Client: A lysine on one helix of my target, carboxymuconolactone decarboxylase protein, sits just where the binder's last helix runs into its tail.

The target sequence is: MTARKEAKVKTHGKERPVPSEQFAQGLATRREVMGDAYVDAALGKATDFTWPMQQLVTEYCWNEIWNRPGLDRRARSILNLGMISVLNRPHELKGHVRGAINNGLTKEEIQEIFLQVAIYAGVPAGIDSFRNAQEVFNEMGI

My starting minibinder, 80 residues long, is: RKYTPEQANEIAARFMEKFFNGEDDEDLFDLLDDEVLAALSEFADELIEASAENPEEYDTQLVADFKTAVDVLSSDDFGI

How do they meet?

Consultant: That lysine is Lys45, linked by backbone hydrogen bonds to binder Val72, Ser75 and Asp77. The binder's fourth helix lies against target Ala37, Tyr38 and Ala41, its tail reaches target Met53 and Val57, and its first two helices approach the target around Lys10 and His12. Nothing here comes from an assay: the structures and all effects on binding are a model's predictions.

Client: Is Thr68Met + Ser75Leu expected to enhance or reduce affinity?

Consultant: It is expected to reduce it. In the fourth helix, Met68 keeps target Tyr38 and adds Arg98, but in the tail, Leu75 lacks the hydroxyl that bonds to target Lys45. Binder Asp71 also loses its salt bridge to target Lys94. Either swap could be responsible, and the starting design remains the parent sequence.

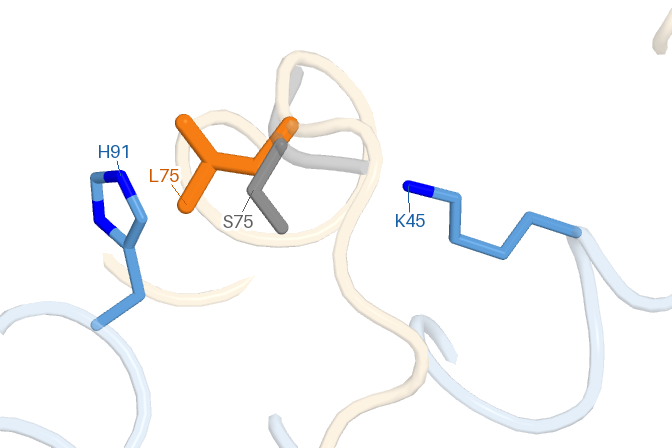
Ser75Leu beside target Lys45 and His91, with the old side chain gray, the new one orange and target residues blue. In every panel, a dashed line is a polar contact in that particular model; the text goes by what most predictions agree on, which may be fewer bonds.

Client: Is the interaction likely to be reinforced by Phe29Leu + Ala64Asn?

Consultant: No, it is likely left as is. Leu29, in the second helix, still rests on target Gly44 but loses the backbone hydrogen bond to His12. In the fourth helix, Asn64 bonds to target Arg98 and the Glu139 backbone, which alanine only grazes. Gains and losses may cancel, and neither swap is kept.

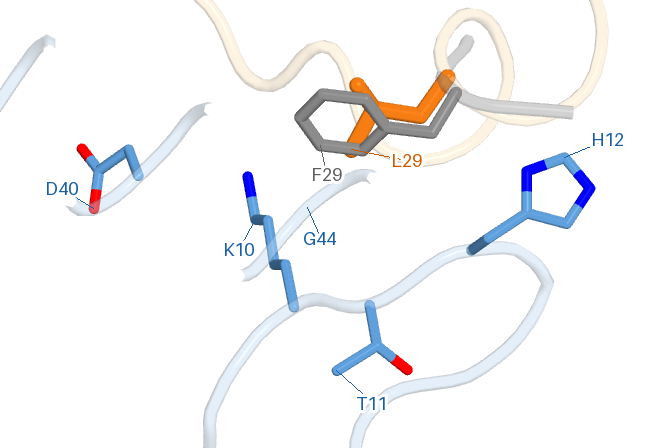
Phe29Leu near target His12 and Gly44.

Client: Is the Glu26Gln + Phe78Trp mutant worth pursuing for binding?

Consultant: No, it is predicted to bind worse. Loop residue Gln26 settles closer against target Lys10. In the tail, Trp78 keeps target Thr50 and Met53 but trades a backbone bond with Glu92 for one with Arg30. The larger ring may shift the tail, since binder Ser75 loses its side-chain bond to target Lys45, though neither swap is isolated.

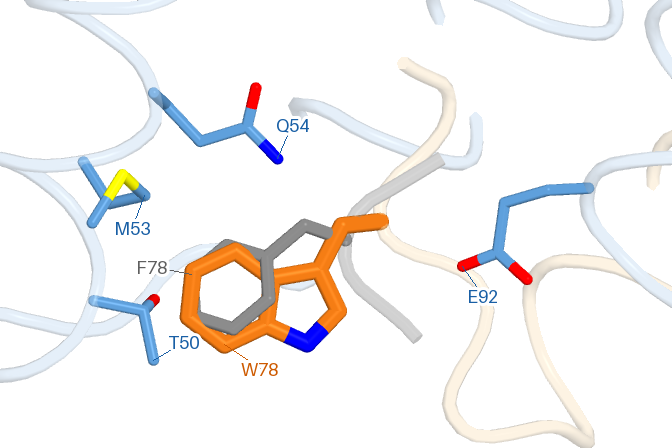
Phe78Trp among target Thr50, Met53, Gln54 and Glu92.

Client: Will Leu73Ala let the binder engage the target more strongly?

Consultant: No, less strongly, by prediction. Leu73 extends from the fourth helix onto target Ala41, whereas alanine only brushes Lys45. Binder Phe20 picks up contact with that target alanine, but apparently cannot make up for the leucine's nonpolar surface.

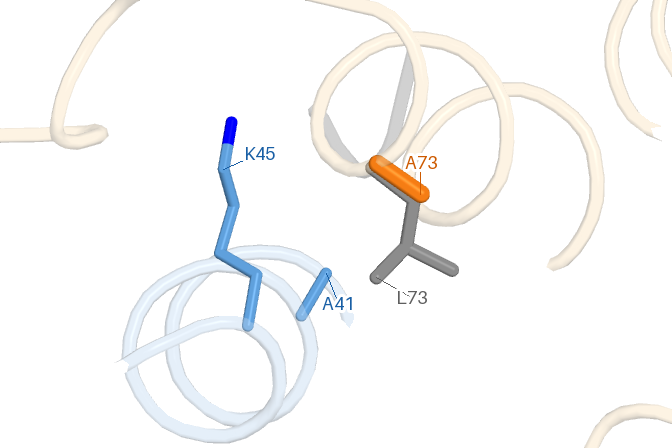
Leu73Ala beside target Ala41 and Lys45.

Client: Should I expect Val72Met to enhance or reduce affinity?

Consultant: It is expected to do neither. Val72, in the fourth helix, already covers target Tyr38, Ala41 and Ala42. Methionine keeps these and also leans on target Lys45. The patch seems to accept either hydrophobic side chain without rewarding extra length, so valine stays.

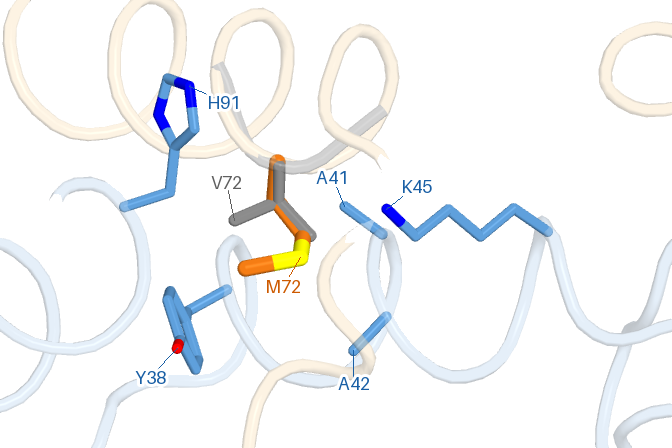
Val72Met against target Tyr38, Ala41, Ala42 and Lys45.

Client: Is Phe29Trp likely to reinforce the interaction?

Consultant: No, it likely leaves it as is. Tryptophan lies on target Gly44 as phenylalanine does, while the backbone bond to target His12 disappears. A bigger ring alone seems to offer nothing here, and the parent sequence stands.

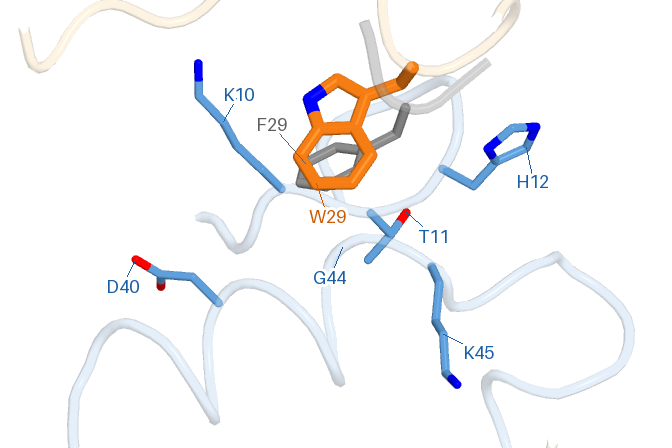
Phe29Trp near target His12, Gly44 and Lys45.

Client: Is Asp71Arg + Val72Lys worth pursuing?

Consultant: No, it is predicted to bind far worse, and its placement on the target is too uncertain to read new contacts. In the parent sequence, these fourth-helix residues supply a salt bridge to target Lys94 and nonpolar packing around target Ala41. Arginine might repel that lysine, and a charge at binder position 72 might be costly to bury, but both are inferences.

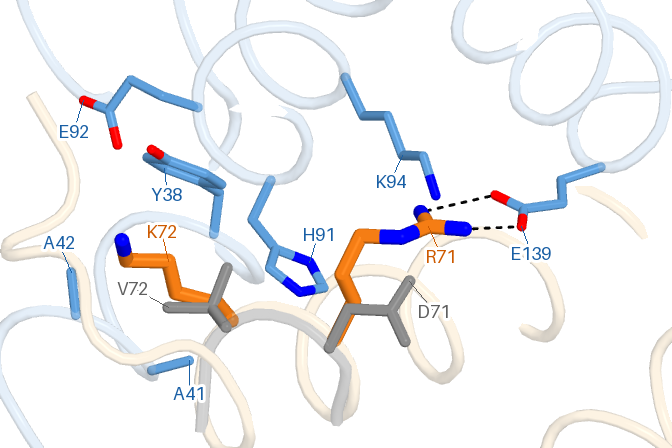
Asp71Arg + Val72Lys with target Tyr38, Ala41, Lys94 and Glu139.

Client: Will Phe29Ile + Ser75Ala make the binder engage more strongly?

Consultant: No, about as strongly in the model, so neither is kept. Ile29 retains target Gly44 without the backbone bond to His12. Ala75 gives up the hydroxyl bond to target Lys45 but keeps the backbone bond and the contact with His91. That suggests the serine hydroxyl is dispensable.

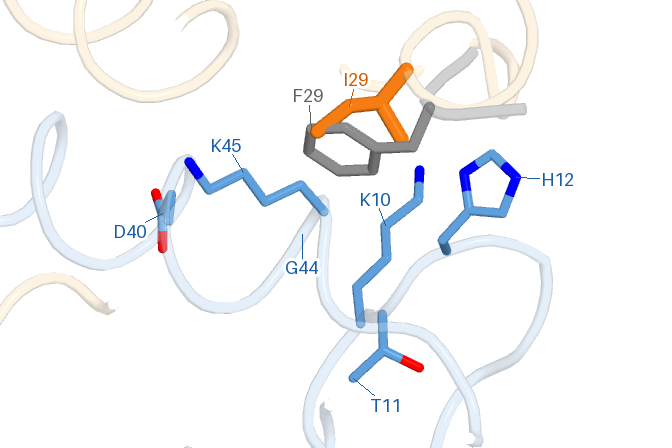
Phe29Ile near target His12, Asp40 and Gly44.

Client: Is Phe29Tyr expected to be affinity-enhancing or affinity-reducing?

Consultant: It is expected to be enhancing. Tyr29 keeps target Gly44 and rests against His12 in place of the backbone bond, while binder Asp77 gains contact with target His91. An aromatic ring with a polar tip may suit this partly polar spot, although no hydrogen bond from the hydroxyl appears. This mutant becomes the parent sequence.

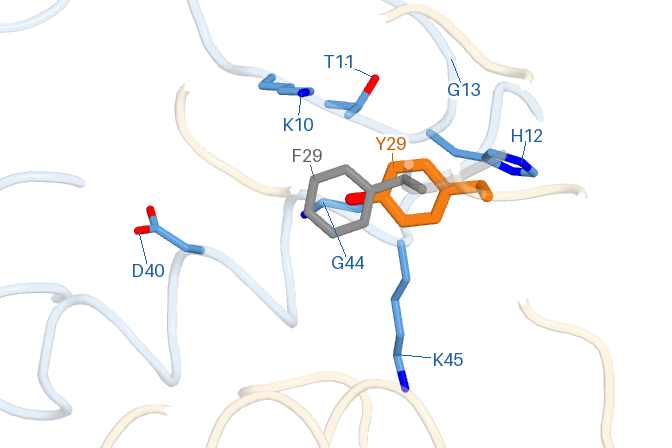
Phe29Tyr beside target His12, Gly13, Gly44 and Lys45.

Client: Is the interaction likely to be reinforced by Asn21Gly + Asp24Phe?

Consultant: Yes, likely reinforced, and by a large margin. Asn21, ending the first helix, has no lasting target contact, whereas Gly21 makes a backbone hydrogen bond with target Lys10. In the following loop, Asp24 only skims that lysine, but Phe24 spreads across target Lys10, Gly13, Lys14 and Glu15.

Glycine may permit a turn that lays the ring on the backbone and aliphatic parts of those residues, though the credit cannot be divided. Both swaps join Tyr29 in the parent sequence.

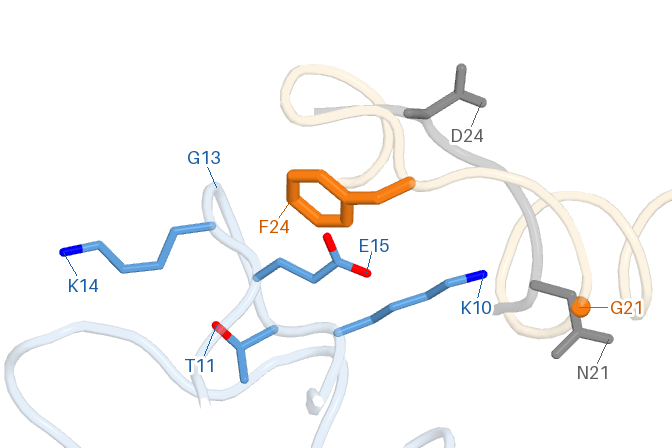
Asn21Gly + Asp24Phe along target Lys10, Gly13, Lys14 and Glu15.

Client: Is the Phe20Ile mutant worth pursuing for binding?

Consultant: No, its predicted binding is far worse. Either residue at this first-helix position touches target Asp40 and Ala41, but with isoleucine, binder Gly21 and Phe24 both lose target Lys10. The ring's shape probably helps position the neighbouring loop in a way that a branched side chain cannot.

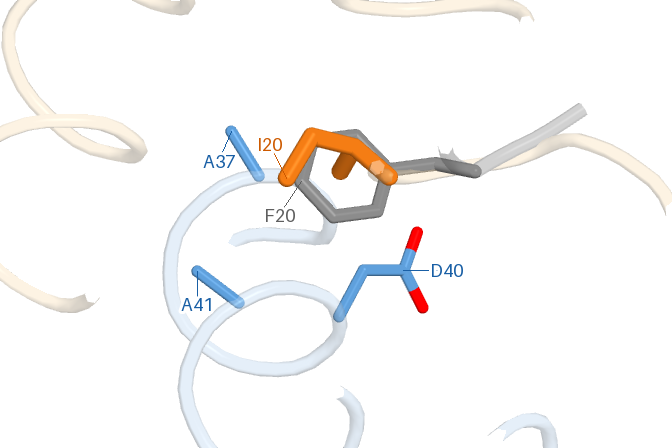
Phe20Ile against target Ala37, Asp40 and Ala41.

Client: Will Phe20Glu + Gly79Trp let the binder engage more strongly?

Consultant: No, far less strongly, as modelled. Glu20 replaces the ring's packing with a negative charge near target Asp40, and the hold of binder Gly21 and Phe24 on target Lys10 goes again. In the tail, Trp79 adds contact with target Thr50 and Met53. Repulsion and a displaced loop could explain the drop, but the tryptophan's own effect is unknown.

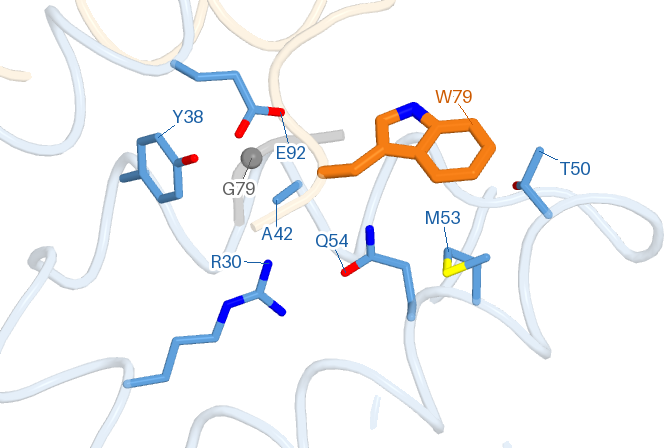
Gly79Trp among target Arg30, Thr50, Met53 and Gln54.

Client: Is Tyr29Gln + Ser75Asn expected to enhance or reduce affinity?

Consultant: It is expected to reduce it greatly. In the parent sequence, Tyr29 lies against target His12, Gly44 and Lys45, while glutamine scarcely reaches the surface. Binder Asp30 also loses its bond to target His12. Asn75 adds a hydrogen bond to target His91, so lost ring packing looks the likelier cause, without proof.

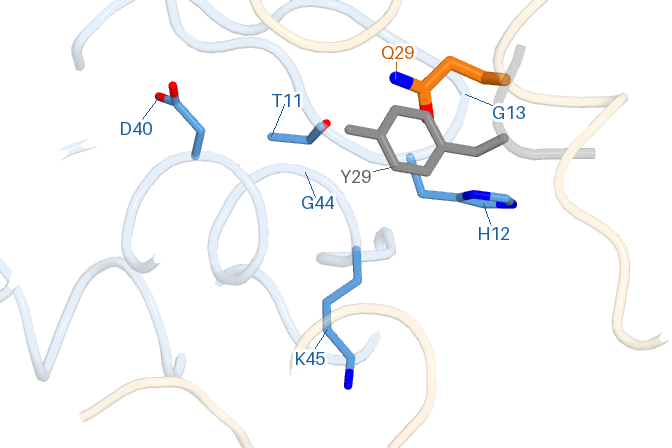
Tyr29Gln near target His12, Gly44 and Lys45.

Client: Is Asp71Lys likely to reinforce the interaction?

Consultant: No, it likely undermines it. Binder Asp71 sits near target Glu139, but reversing its charge puts a positive group near target Lys94, exchanging one like-charge pairing for another. Binder Thr68 also loses its hydrogen bond to target Arg98. Between these opposite charges, aspartate appears the better compromise.

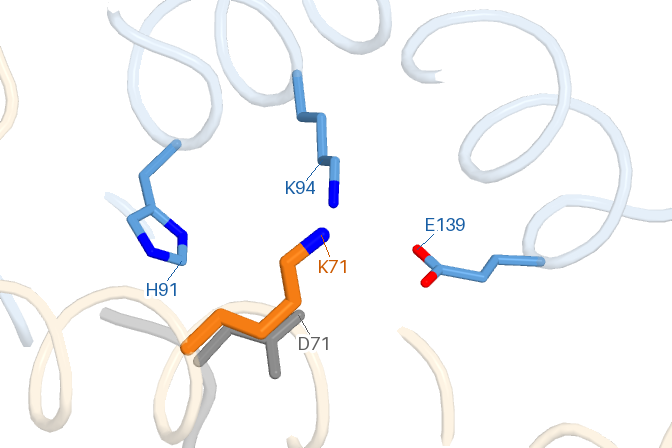
Asp71Lys with target His91, Lys94 and Glu139.

Client: Is Gly21Glu + Ile80Met worth pursuing?

Consultant: No, it is computed to bind far worse. Glu21 loses the backbone bond to target Lys10, and binder Phe24 comes away from target Lys10, Gly13 and Lys14. At the tail's tip, Met80 keeps target Val57 and His96 and adds a backbone bond with Trp62. The lost contacts point toward the glycine swap, although it is not tested alone.

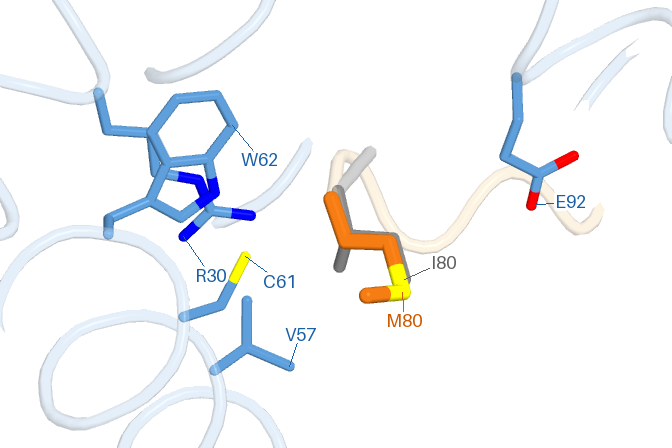
Ile80Met near target Arg30, Val57 and Trp62.

Client: Will Phe20Leu + Phe78Tyr let the binder engage the target more strongly?

Consultant: No, far less strongly, by prediction. Leu20 keeps target Asp40 but loses Ala41, and binder Gly21 and Phe24 again part from target Lys10. Tyr78 keeps target Thr50 but loses Met53, perhaps because a hydroxyl suits that nonpolar contact poorly. Both swaps may contribute.

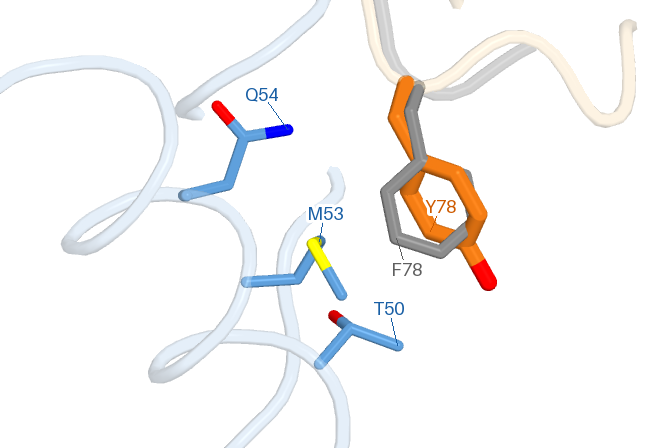
Phe78Tyr beside target Thr50, Met53 and Gln54.

Client: Should I expect Ala69His to enhance or reduce affinity?

Consultant: Expect a large reduction. Ala69, in the fourth helix, hardly meets target Ala37 and Ala41, while histidine presses on both and bonds to the Ala37 backbone. These added contacts don't explain the result. Crowding or burial of a polar ring is possible.

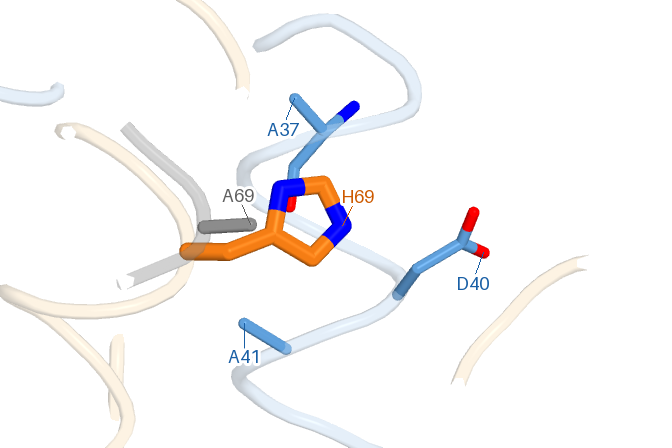
Ala69His against target Ala37, Asp40 and Ala41.

Client: Which design comes out best overall?

Consultant: The one carrying Asn21Gly + Asp24Phe + Phe29Tyr. It is predicted to bind far better than the starting design, and its interface is modelled with confidence.

Its sequence is: RKYTPEQANEIAARFMEKFFGGEFDEDLYDLLDDEVLAALSEFADELIEASAENPEEYDTQLVADFKTAVDVLSSDDFGI

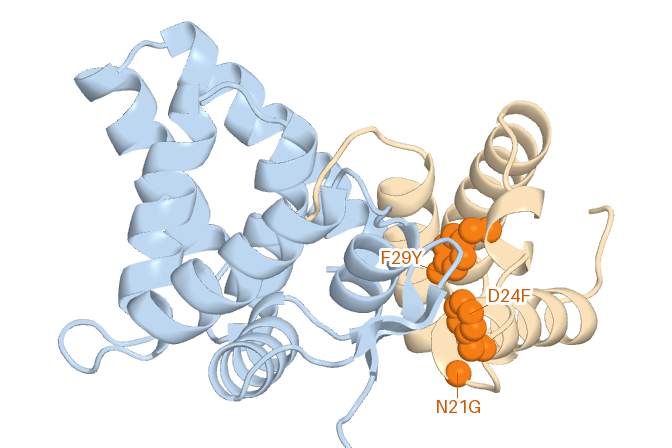
The whole final complex, with the target pale blue, the binder pale orange and the side chains that differ from the start as orange spheres.

Client: So what does this target want from a binder?

Consultant: The predictions favor aromatic rings at the binder's front end: Phe20 on target Asp40 and Ala41, Phe24 along the target stretch from Lys10 to Glu15, and Tyr29 spanning target His12, Gly44 and Lys45. With them goes Gly21, whose backbone bond to target Lys10 disappears in every mutant that replaces Phe20.

In the fourth helix, they favor a small Ala69, a hydrophobic valine or methionine at 72, and Leu73, all around target Ala41, with aspartate at 71. The binder's tail supplies backbone hydrogen bonds and sets Phe78 on target Thr50 and Met53 and Ile80 on target Val57. Its side-chain preferences are less certain, because its swaps all come paired with others.

The predictions argue against replacing the ring at binder position 20, shortening 73, or putting histidine at 69 or a positive charge at 71. Paired swaps also cast doubt on glutamate at 21, glutamine at 29 and lysine at 72. An extra hydrogen bond is no assurance of better predicted binding, least of all when the aromatic packing is disturbed.